# Side-chain swaps in a nanobody against a bacterial monooxygenase

The site on this bacterial antibiotic biosynthesis monooxygenase posed a mixed chemical problem. It spanned helices and an exposed strand edge, so a binder had to pair with bare backbone while accommodating acidic, basic and hydrophobic side chains. Every structure and binding outcome here came from computational prediction, not measurement.

Target sequence: MTEPRLVIWVEFTLQPGTREQFLDSVKRNAASSVQGEPGCRRFDVMVPQDGEDTVNLYEIYDDEAAFQAHLQTPHFAKFKSTVTEMILDQKIARLNVWENV

Starting nanobody: QVQLQESGGGLVQAGGSLRLSCAVSGSGINIRETDWYRQAPGKQRELVASLSDGGVPYYADSVKGRFTITRDNAKNTVYLQMNSLKPEDTAVYYCHAYISSVSDPYLLKAYWGQGTQVTVSS

Computed backbone of the complex, before any changes:
Amino acid sequence: MTEPRLVIWVEFTLQPGTREQFLDSVKRNAASSVQGEPGCRRFDVMVPQDGEDTVNLYEIYDDEAAFQAHLQTPHFAKFKSTVTEMILDQKIARLNVWENV
Amino acid sequence: QVQLQESGGGLVQAGGSLRLSCAVSGSGINIRETDWYRQAPGKQRELVASLSDGGVPYYADSVKGRFTITRDNAKNTVYLQMNSLKPEDTAVYYCHAYISSVSDPYLLKAYWGQGTQVTVSS
Repeated sequence: MTEPRLVIWVEFTLQPGTREQFLDSVKRNAASSVQGEPGCRRFDVMVPQDGEDTVNLYEIYDDEAAFQAHLQTPHFAKFKSTVTEMILDQKIARLNVWENV
Repeated sequence: QVQLQESGGGLVQAGGSLRLSCAVSGSGINIRETDWYRQAPGKQRELVASLSDGGVPYYADSVKGRFTITRDNAKNTVYLQMNSLKPEDTAVYYCHAYISSVSDPYLLKAYWGQGTQVTVSS
């Protein structure tokens, strides 16, 4: 028996005019996460087709422990330090993978 | 309506200790993630310590082993215990938090305190 993989869905609402800088930083965090964390299976960086100051993340981890390990990495800390003043709000949902086709 | 107020800063000799407090005011809130940042004159604001929603701490290399972040959920207060202080720790220290309301636990809003000065004399 295996536990379902953990999805982290994030929506950032950003200070106007900062999205390009935010994307540059989060892309590096995404690449480092997939390449360097055995428990990070996927990390997509997305922008809404009609949005101006939002960015969405679709992240897949093996489990909660893998997500907590991600939060302890140096690349996450660098990302956080770089972008924290750009963020007005964030929405976070945790989902379990029901079906992996 | 949510406010963060730092206290506990001041002047201390090198090798000394200080304990910073960040009181979070507001009703119907959950503190989800808390951080301490610092900014020295002429430098960018830097992350010093973080406490995740799950209670797992992170420390910058420059303070690891000397600083300890904790949270008292009953008091909605975050602490930074700073030991073995060095002159290079001199900065304004800022509390930062992601906070949700109990009615919308998925929306985390960002809040900053106004800062407290820490000065470490040699």

Residues are numbered sequentially along each chain, not by an antibody scheme, and belong to the nanobody unless assigned to the target. In the starting model, CDR3 ran along the target's strand from Leu88 to Ile92. Glu33 and Asp35 of CDR1 formed salt bridges with target Lys80, while CDR2 and the framework lay against the helices. Each candidate was built from the best design so far, the incumbent, and compared with it.

## R32D

Arg32 in CDR1 had no stable contact with the target. Swapping it for aspartate was predicted to weaken binding, and the starting design was kept. The candidate could not be placed reliably on the target, so contacts offered no explanation.

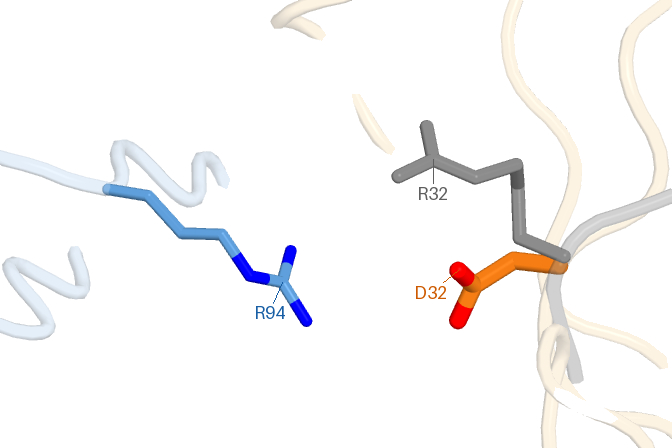
R32D overlaid on the earlier pose near target Arg94, with the old side chain gray, the new one orange and target residues blue. In every panel, a dashed line is a polar contact in that particular model; the discussion ignores those that don't recur across predictions.

## G54L and V56T

In CDR2, Gly54 made no lasting contact and Val56 rested against target Gln72. The paired swaps were expected to enhance affinity and were carried forward. Leu54 lay against target Glu64 and Gln68, while Thr56 kept the Gln72 contact and hydrogen-bonded to Gln68. Either the added surface or a hydroxyl suited to the glutamine's amide may have helped.

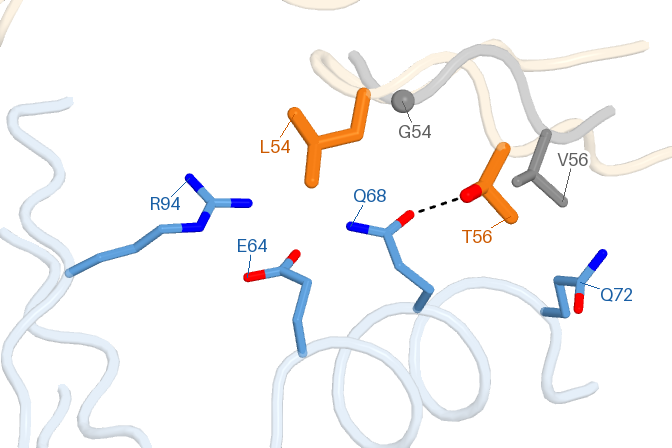
G54L and V56T with target Glu64, Gln68, Gln72 and Arg94.

## S50I, L54F and L108I

Ser50 in CDR2 grazed target Lys80, and Leu54 met target Glu64 and Gln68. In CDR3, Leu108 made a backbone hydrogen bond with target Gln90 and touched both it and Ile92. The modelled interaction got weaker, and the swaps were dropped.

Ile50 leaned on target Lys80, Phe54 additionally reached target Arg94, and Ile108 kept the leucine's contacts. However, Thr56 lost its hydrogen bond and Tyr98 left target Ile87, suggesting that the added bulk disturbed the fit.

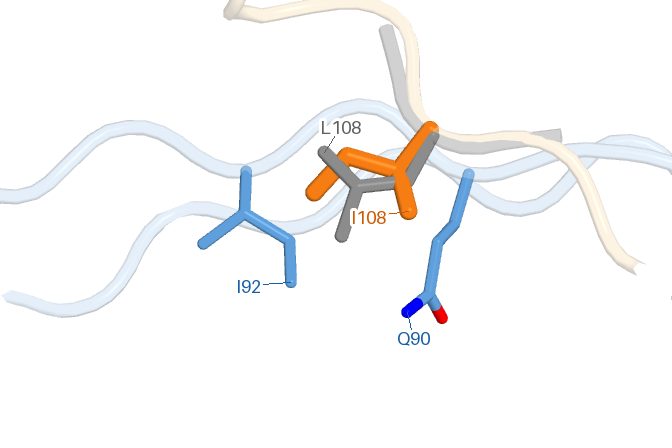
L108I with target Gln90 and Ile92.

## S52I, L107R and L108Y

Ser52 in CDR2 hydrogen-bonded to target Gln68. On the target's strand, Leu107 lay across Asp89 and Lys91, and Leu108 across Gln90 and Ile92. This candidate was predicted to improve binding and became the incumbent.

Ile52 reached target Leu71 and Phe76, Arg107 formed a salt bridge with target Asp89 despite nearby Lys91, and Tyr108 preserved the leucine's contacts. Leu54 lost its contacts, and Thr56 exchanged its bond to target Gln68 for a backbone hydrogen bond with Gln72. Hydrophobic burial and charge pairing plausibly outweighed those losses.

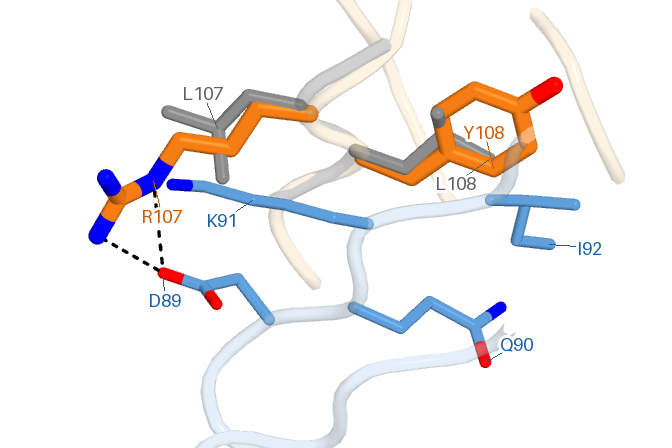
L107R and L108Y with target Asp89, Gln90, Lys91 and Ile92.

## I52V and R107A

Ile52 touched target Leu71 and Phe76, and Arg107 paired with target Asp89. Shortening both was expected to reduce affinity, so the incumbent stayed. Val52 reached only target Leu71, and Ala107 only target Lys91. The lost aromatic contact, the lost salt bridge or both probably accounted for the decline.

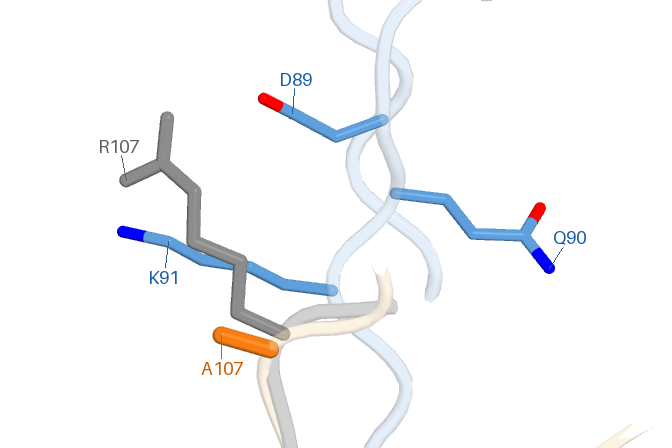
R107A with target Asp89, Gln90 and Lys91.

## D35E, S50D and Y58A

Asp35 was salt-bridged to target Lys80, which Ser50 only brushed, and Tyr58 in CDR2 covered target Ala77. Binding was predicted to weaken, and the candidate was set aside.

Glu35 and Asp50 both formed salt bridges with target Lys80, and Glu33 gained a hydrogen bond to target Gln90. Ala58, though, left target Ala77 and only skimmed Leu71 and Gln72. Crowding acids around an already paired lysine may have added too little to offset the missing ring.

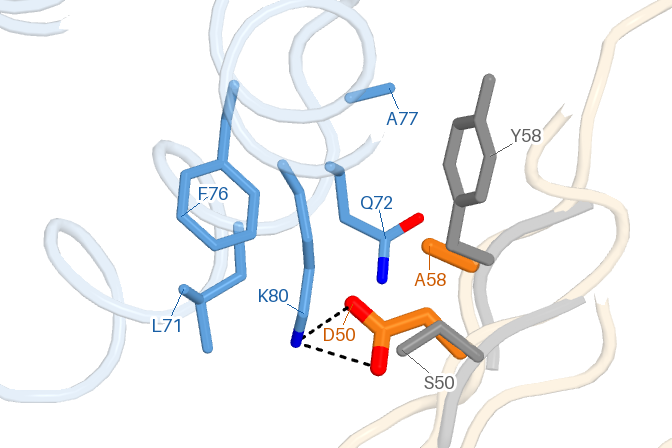
S50D and Y58A with target Leu71, Gln72, Phe76, Ala77 and Lys80.

## I52F

Ile52 sat against target Leu71 and Phe76. With phenylalanine there, the modelled interaction got stronger, and the swap was adopted. Phe52 had the same partners, although Tyr106 lost its backbone hydrogen bond with target Ile92. The larger ring probably filled this hydrophobic patch more completely.

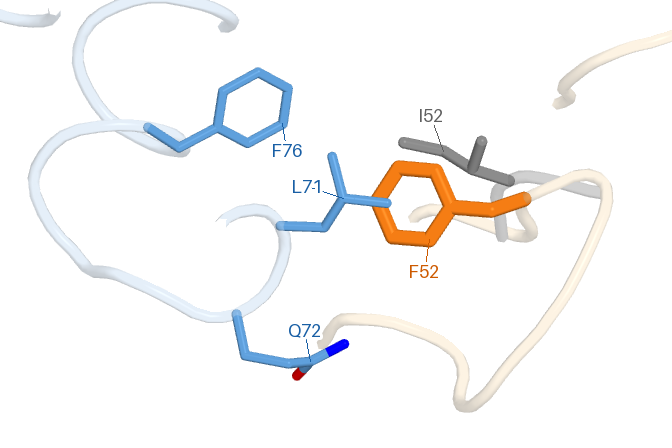
I52F with target Leu71, Gln72 and Phe76.

## L54Y, Y108H and A110Y

Leu54 now touched target Glu64, while Tyr108 and Ala110 in CDR3 made backbone hydrogen bonds with target Gln90 and Leu88, respectively. The swaps were predicted to impair binding severely and were discarded. No dependable binding geometry emerged, leaving the cause unresolved. One possibility was that a tyrosine could not fit in the alanine's place beside the strand.

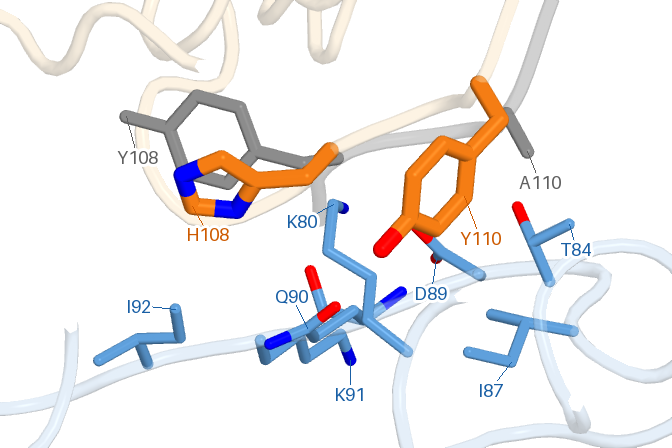
Y108H and A110Y with target residues including Thr84, Ile87, Gln90 and Ile92.

## R32P and T56I

Arg32 now skimmed target Gln90 and Ile92, and Thr56 had its backbone hydrogen bond with target Gln72. Expected affinity was essentially unchanged, and the incumbent remained.

Pro32 had no persistent partner, and Ile56 rested on target Gln68. Elsewhere, Asp53 paired with target Arg94, Leu54 reached target Gln68, and Tyr106 recovered its backbone bond. Gains and losses may have cancelled.

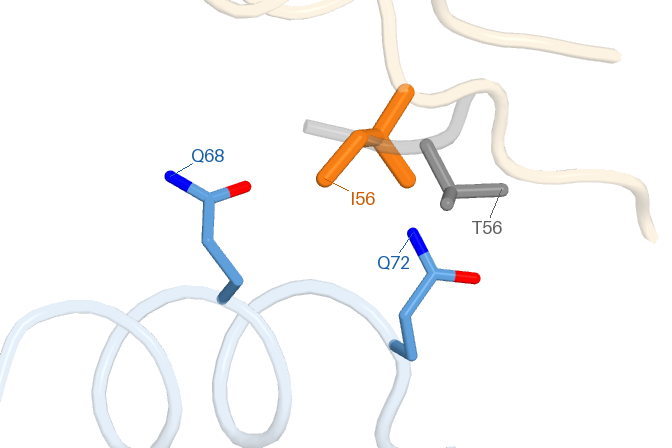
T56I with target Gln68 and Gln72.

## G55V

Gly55 in CDR2 made only slight contact with target Gln68. Valine was predicted to impair binding and was not kept. Val55 pressed against target Gln68 and Leu71, and Trp112 gained contact with target Glu85, so the contacts did not explain the loss. The loop may have needed a backbone shape that glycine adopts more easily than branched valine.

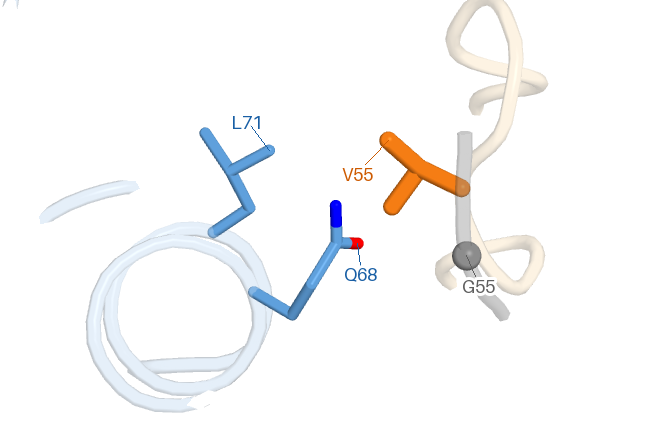
G55V with target Gln68 and Leu71.

## Y106L

Tyr106 in CDR3 lightly touched target Gln90 and Lys91. The modelled interaction stayed about as strong with leucine, so tyrosine was retained. Leu106 made the backbone hydrogen bond with target Ile92, which needs no particular side chain. The ring apparently contributed little.

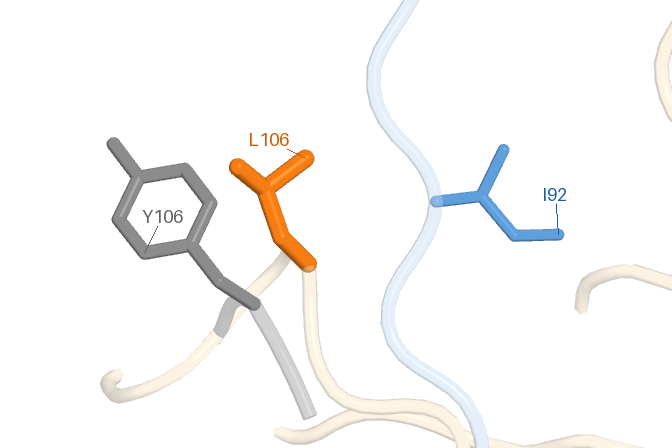
Y106L with target Ile92.

## Y98W, Y106A and Y108F

In CDR3, Tyr98 lay against target Ile87 and Gln90, Tyr106 grazed the strand, and Tyr108 bonded through its backbone to target Gln90. This combination was expected to reduce affinity sharply and was rejected.

Trp98 kept its partners, Ala106 made a backbone bond with target Ile92, and Phe108 kept its own while touching target Gln90 and Ile92. However, Ala110 lost its backbone bond with target Leu88, and Lys109 left target Asp89. The bulkier tryptophan may have loosened that end of the pairing, though its effect was not isolated.

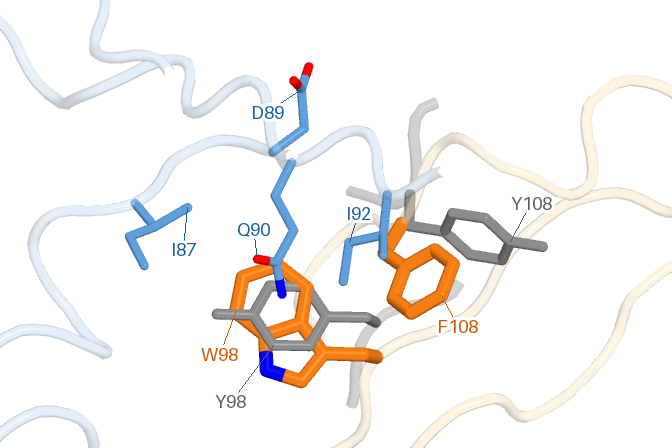
Y98W and Y108F with target Ile87, Asp89, Gln90 and Ile92.

## R107H and Y108T

Arg107 held the salt bridge with target Asp89, and Tyr108 the backbone bond with target Gln90. The modelled interaction weakened, and neither swap was kept.

His107 still touched target Asp89 and Lys91, and Thr108 added a hydrogen bond to the backbone of target Gln90. The salt bridge was gone, as expected for a shorter, mostly neutral side chain, and Phe52 lost target Phe76. Either loss could have mattered.

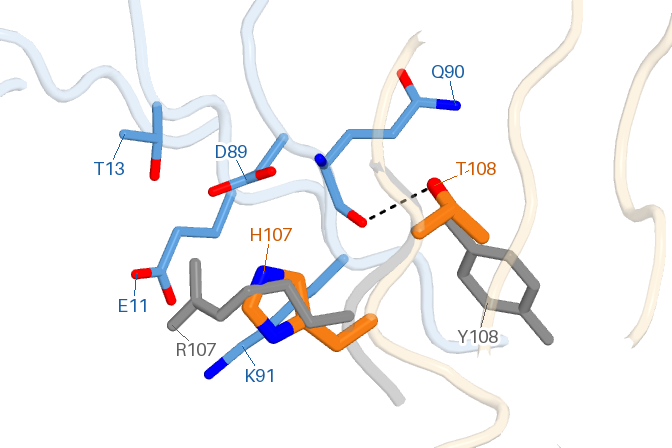
R107H and Y108T with target Glu11, Thr13, Asp89, Gln90 and Lys91.

## Y98D, Y108L and K109R

Tyr98 covered target Ile87 and Gln90, Tyr108 paired with the backbone of target Gln90, and Lys109 in CDR3 lay against target Asp89. The swaps were predicted to weaken binding greatly, leaving the incumbent in place.

Asp98 scarcely reached target Gln90, whereas Leu108 and Arg109 maintained the earlier contacts. Leu47 lost contact with target Ala77, and Arg107 no longer lay against target Asp89. Putting a small acid beside hydrophobic target Ile87 was the likeliest cause, since earlier incumbents had accommodated Leu108.

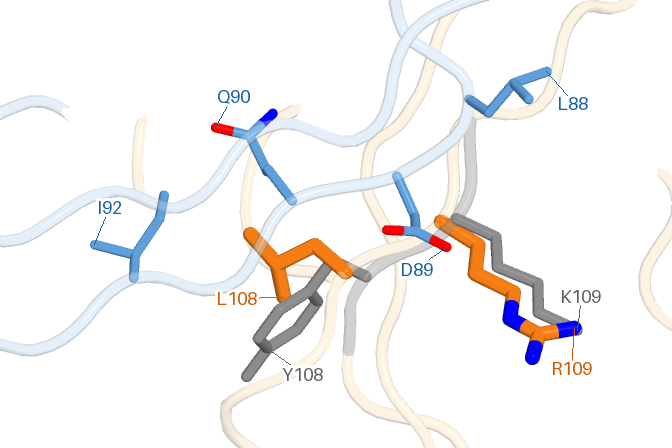
Y108L and K109R with target Leu88, Asp89, Gln90 and Ile92.

## K109R

Lys109 rested against target Asp89. On its own, arginine left predicted binding about the same, and lysine was kept. Arg109 made the same contact, suggesting that either long, basic side chain suited the position and that this swap alone had not caused the preceding decline.

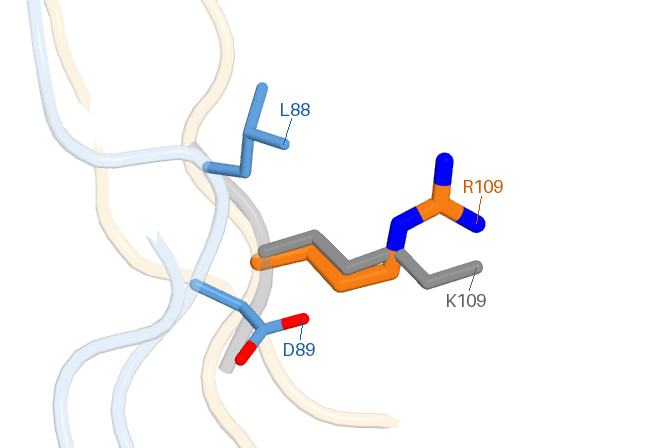
K109R with target Leu88 and Asp89.

## R32Y and P57T

Arg32 brushed target Gln90 and Ile92, and Pro57 in CDR2 lay at the edge of target Gln72. Together, the swaps were predicted to strengthen binding and were adopted.

Tyr32 settled against target Ile92, and Thr57 took over the backbone hydrogen bond with target Gln72 from Thr56. Thr56 regained its bond to target Gln68 and touched Gln72, while Asp53 paired with target Arg94. The ring may have covered the isoleucine better, and replacing proline supplied a backbone NH, but the contributions could not be separated.

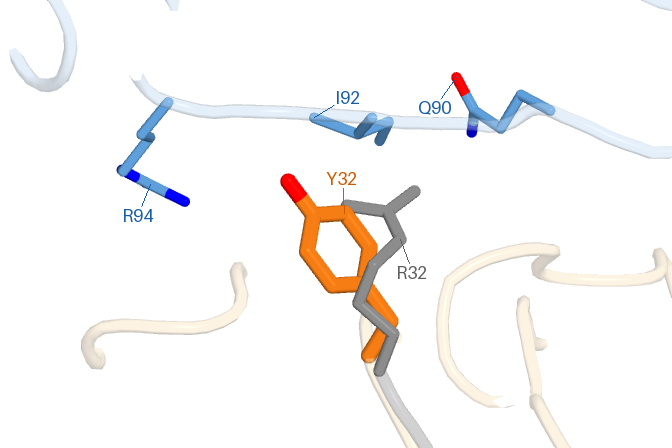
R32Y with target Gln90, Ile92 and Arg94.

## The resulting design

This last candidate was the best overall, carrying R32Y, S52F, G54L, V56T, P57T, L107R and L108Y. It had a confidently modelled interface and was predicted to bind far more strongly than the starting nanobody.

Final sequence: QVQLQESGGGLVQAGGSLRLSCAVSGSGINIYETDWYRQAPGKQRELVASLFDLGTTYYADSVKGRFTITRDNAKNTVYLQMNSLKPEDTAVYYCHAYISSVSDPYRYKAYWGQGTQVTVSS

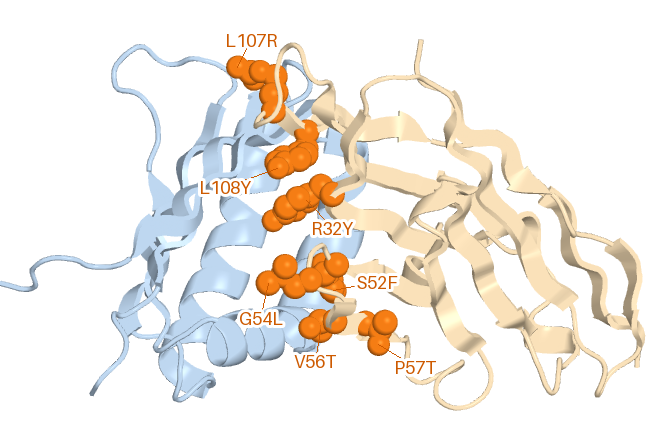
The final complex, with the target pale blue, the nanobody pale orange and side chains that differ from the start as orange spheres.

## What the target wants from a binder

Along the strand, the predictions favored backbone pairing of Tyr108 and Ala110 with target Gln90 and Leu88, long basic side chains at 107 and 109 near target Asp89, and tyrosines at 98 and 32 over target Ile87 and Ile92. On the helices, they favored a large hydrophobic residue at 52 against target Leu71 and Phe76, the only gain isolated by a single swap. The best model also used threonines at 56 and 57 beside target Gln68 and Gln72, Tyr58 over target Ala77, and acids at 33 and 35 around target Lys80. Framework Tyr37 and Trp112 met target Thr84, and Arg45 paired with target Glu85.

The predictions argued against aspartate at 32 and valine at 55. Less certainly, because the swaps came in groups, they disfavored losing the charge at 107, replacing Tyr98 or Tyr58, enlarging Ala110 and adding more acid around target Lys80. Extra contacts alone did not reliably improve predicted binding.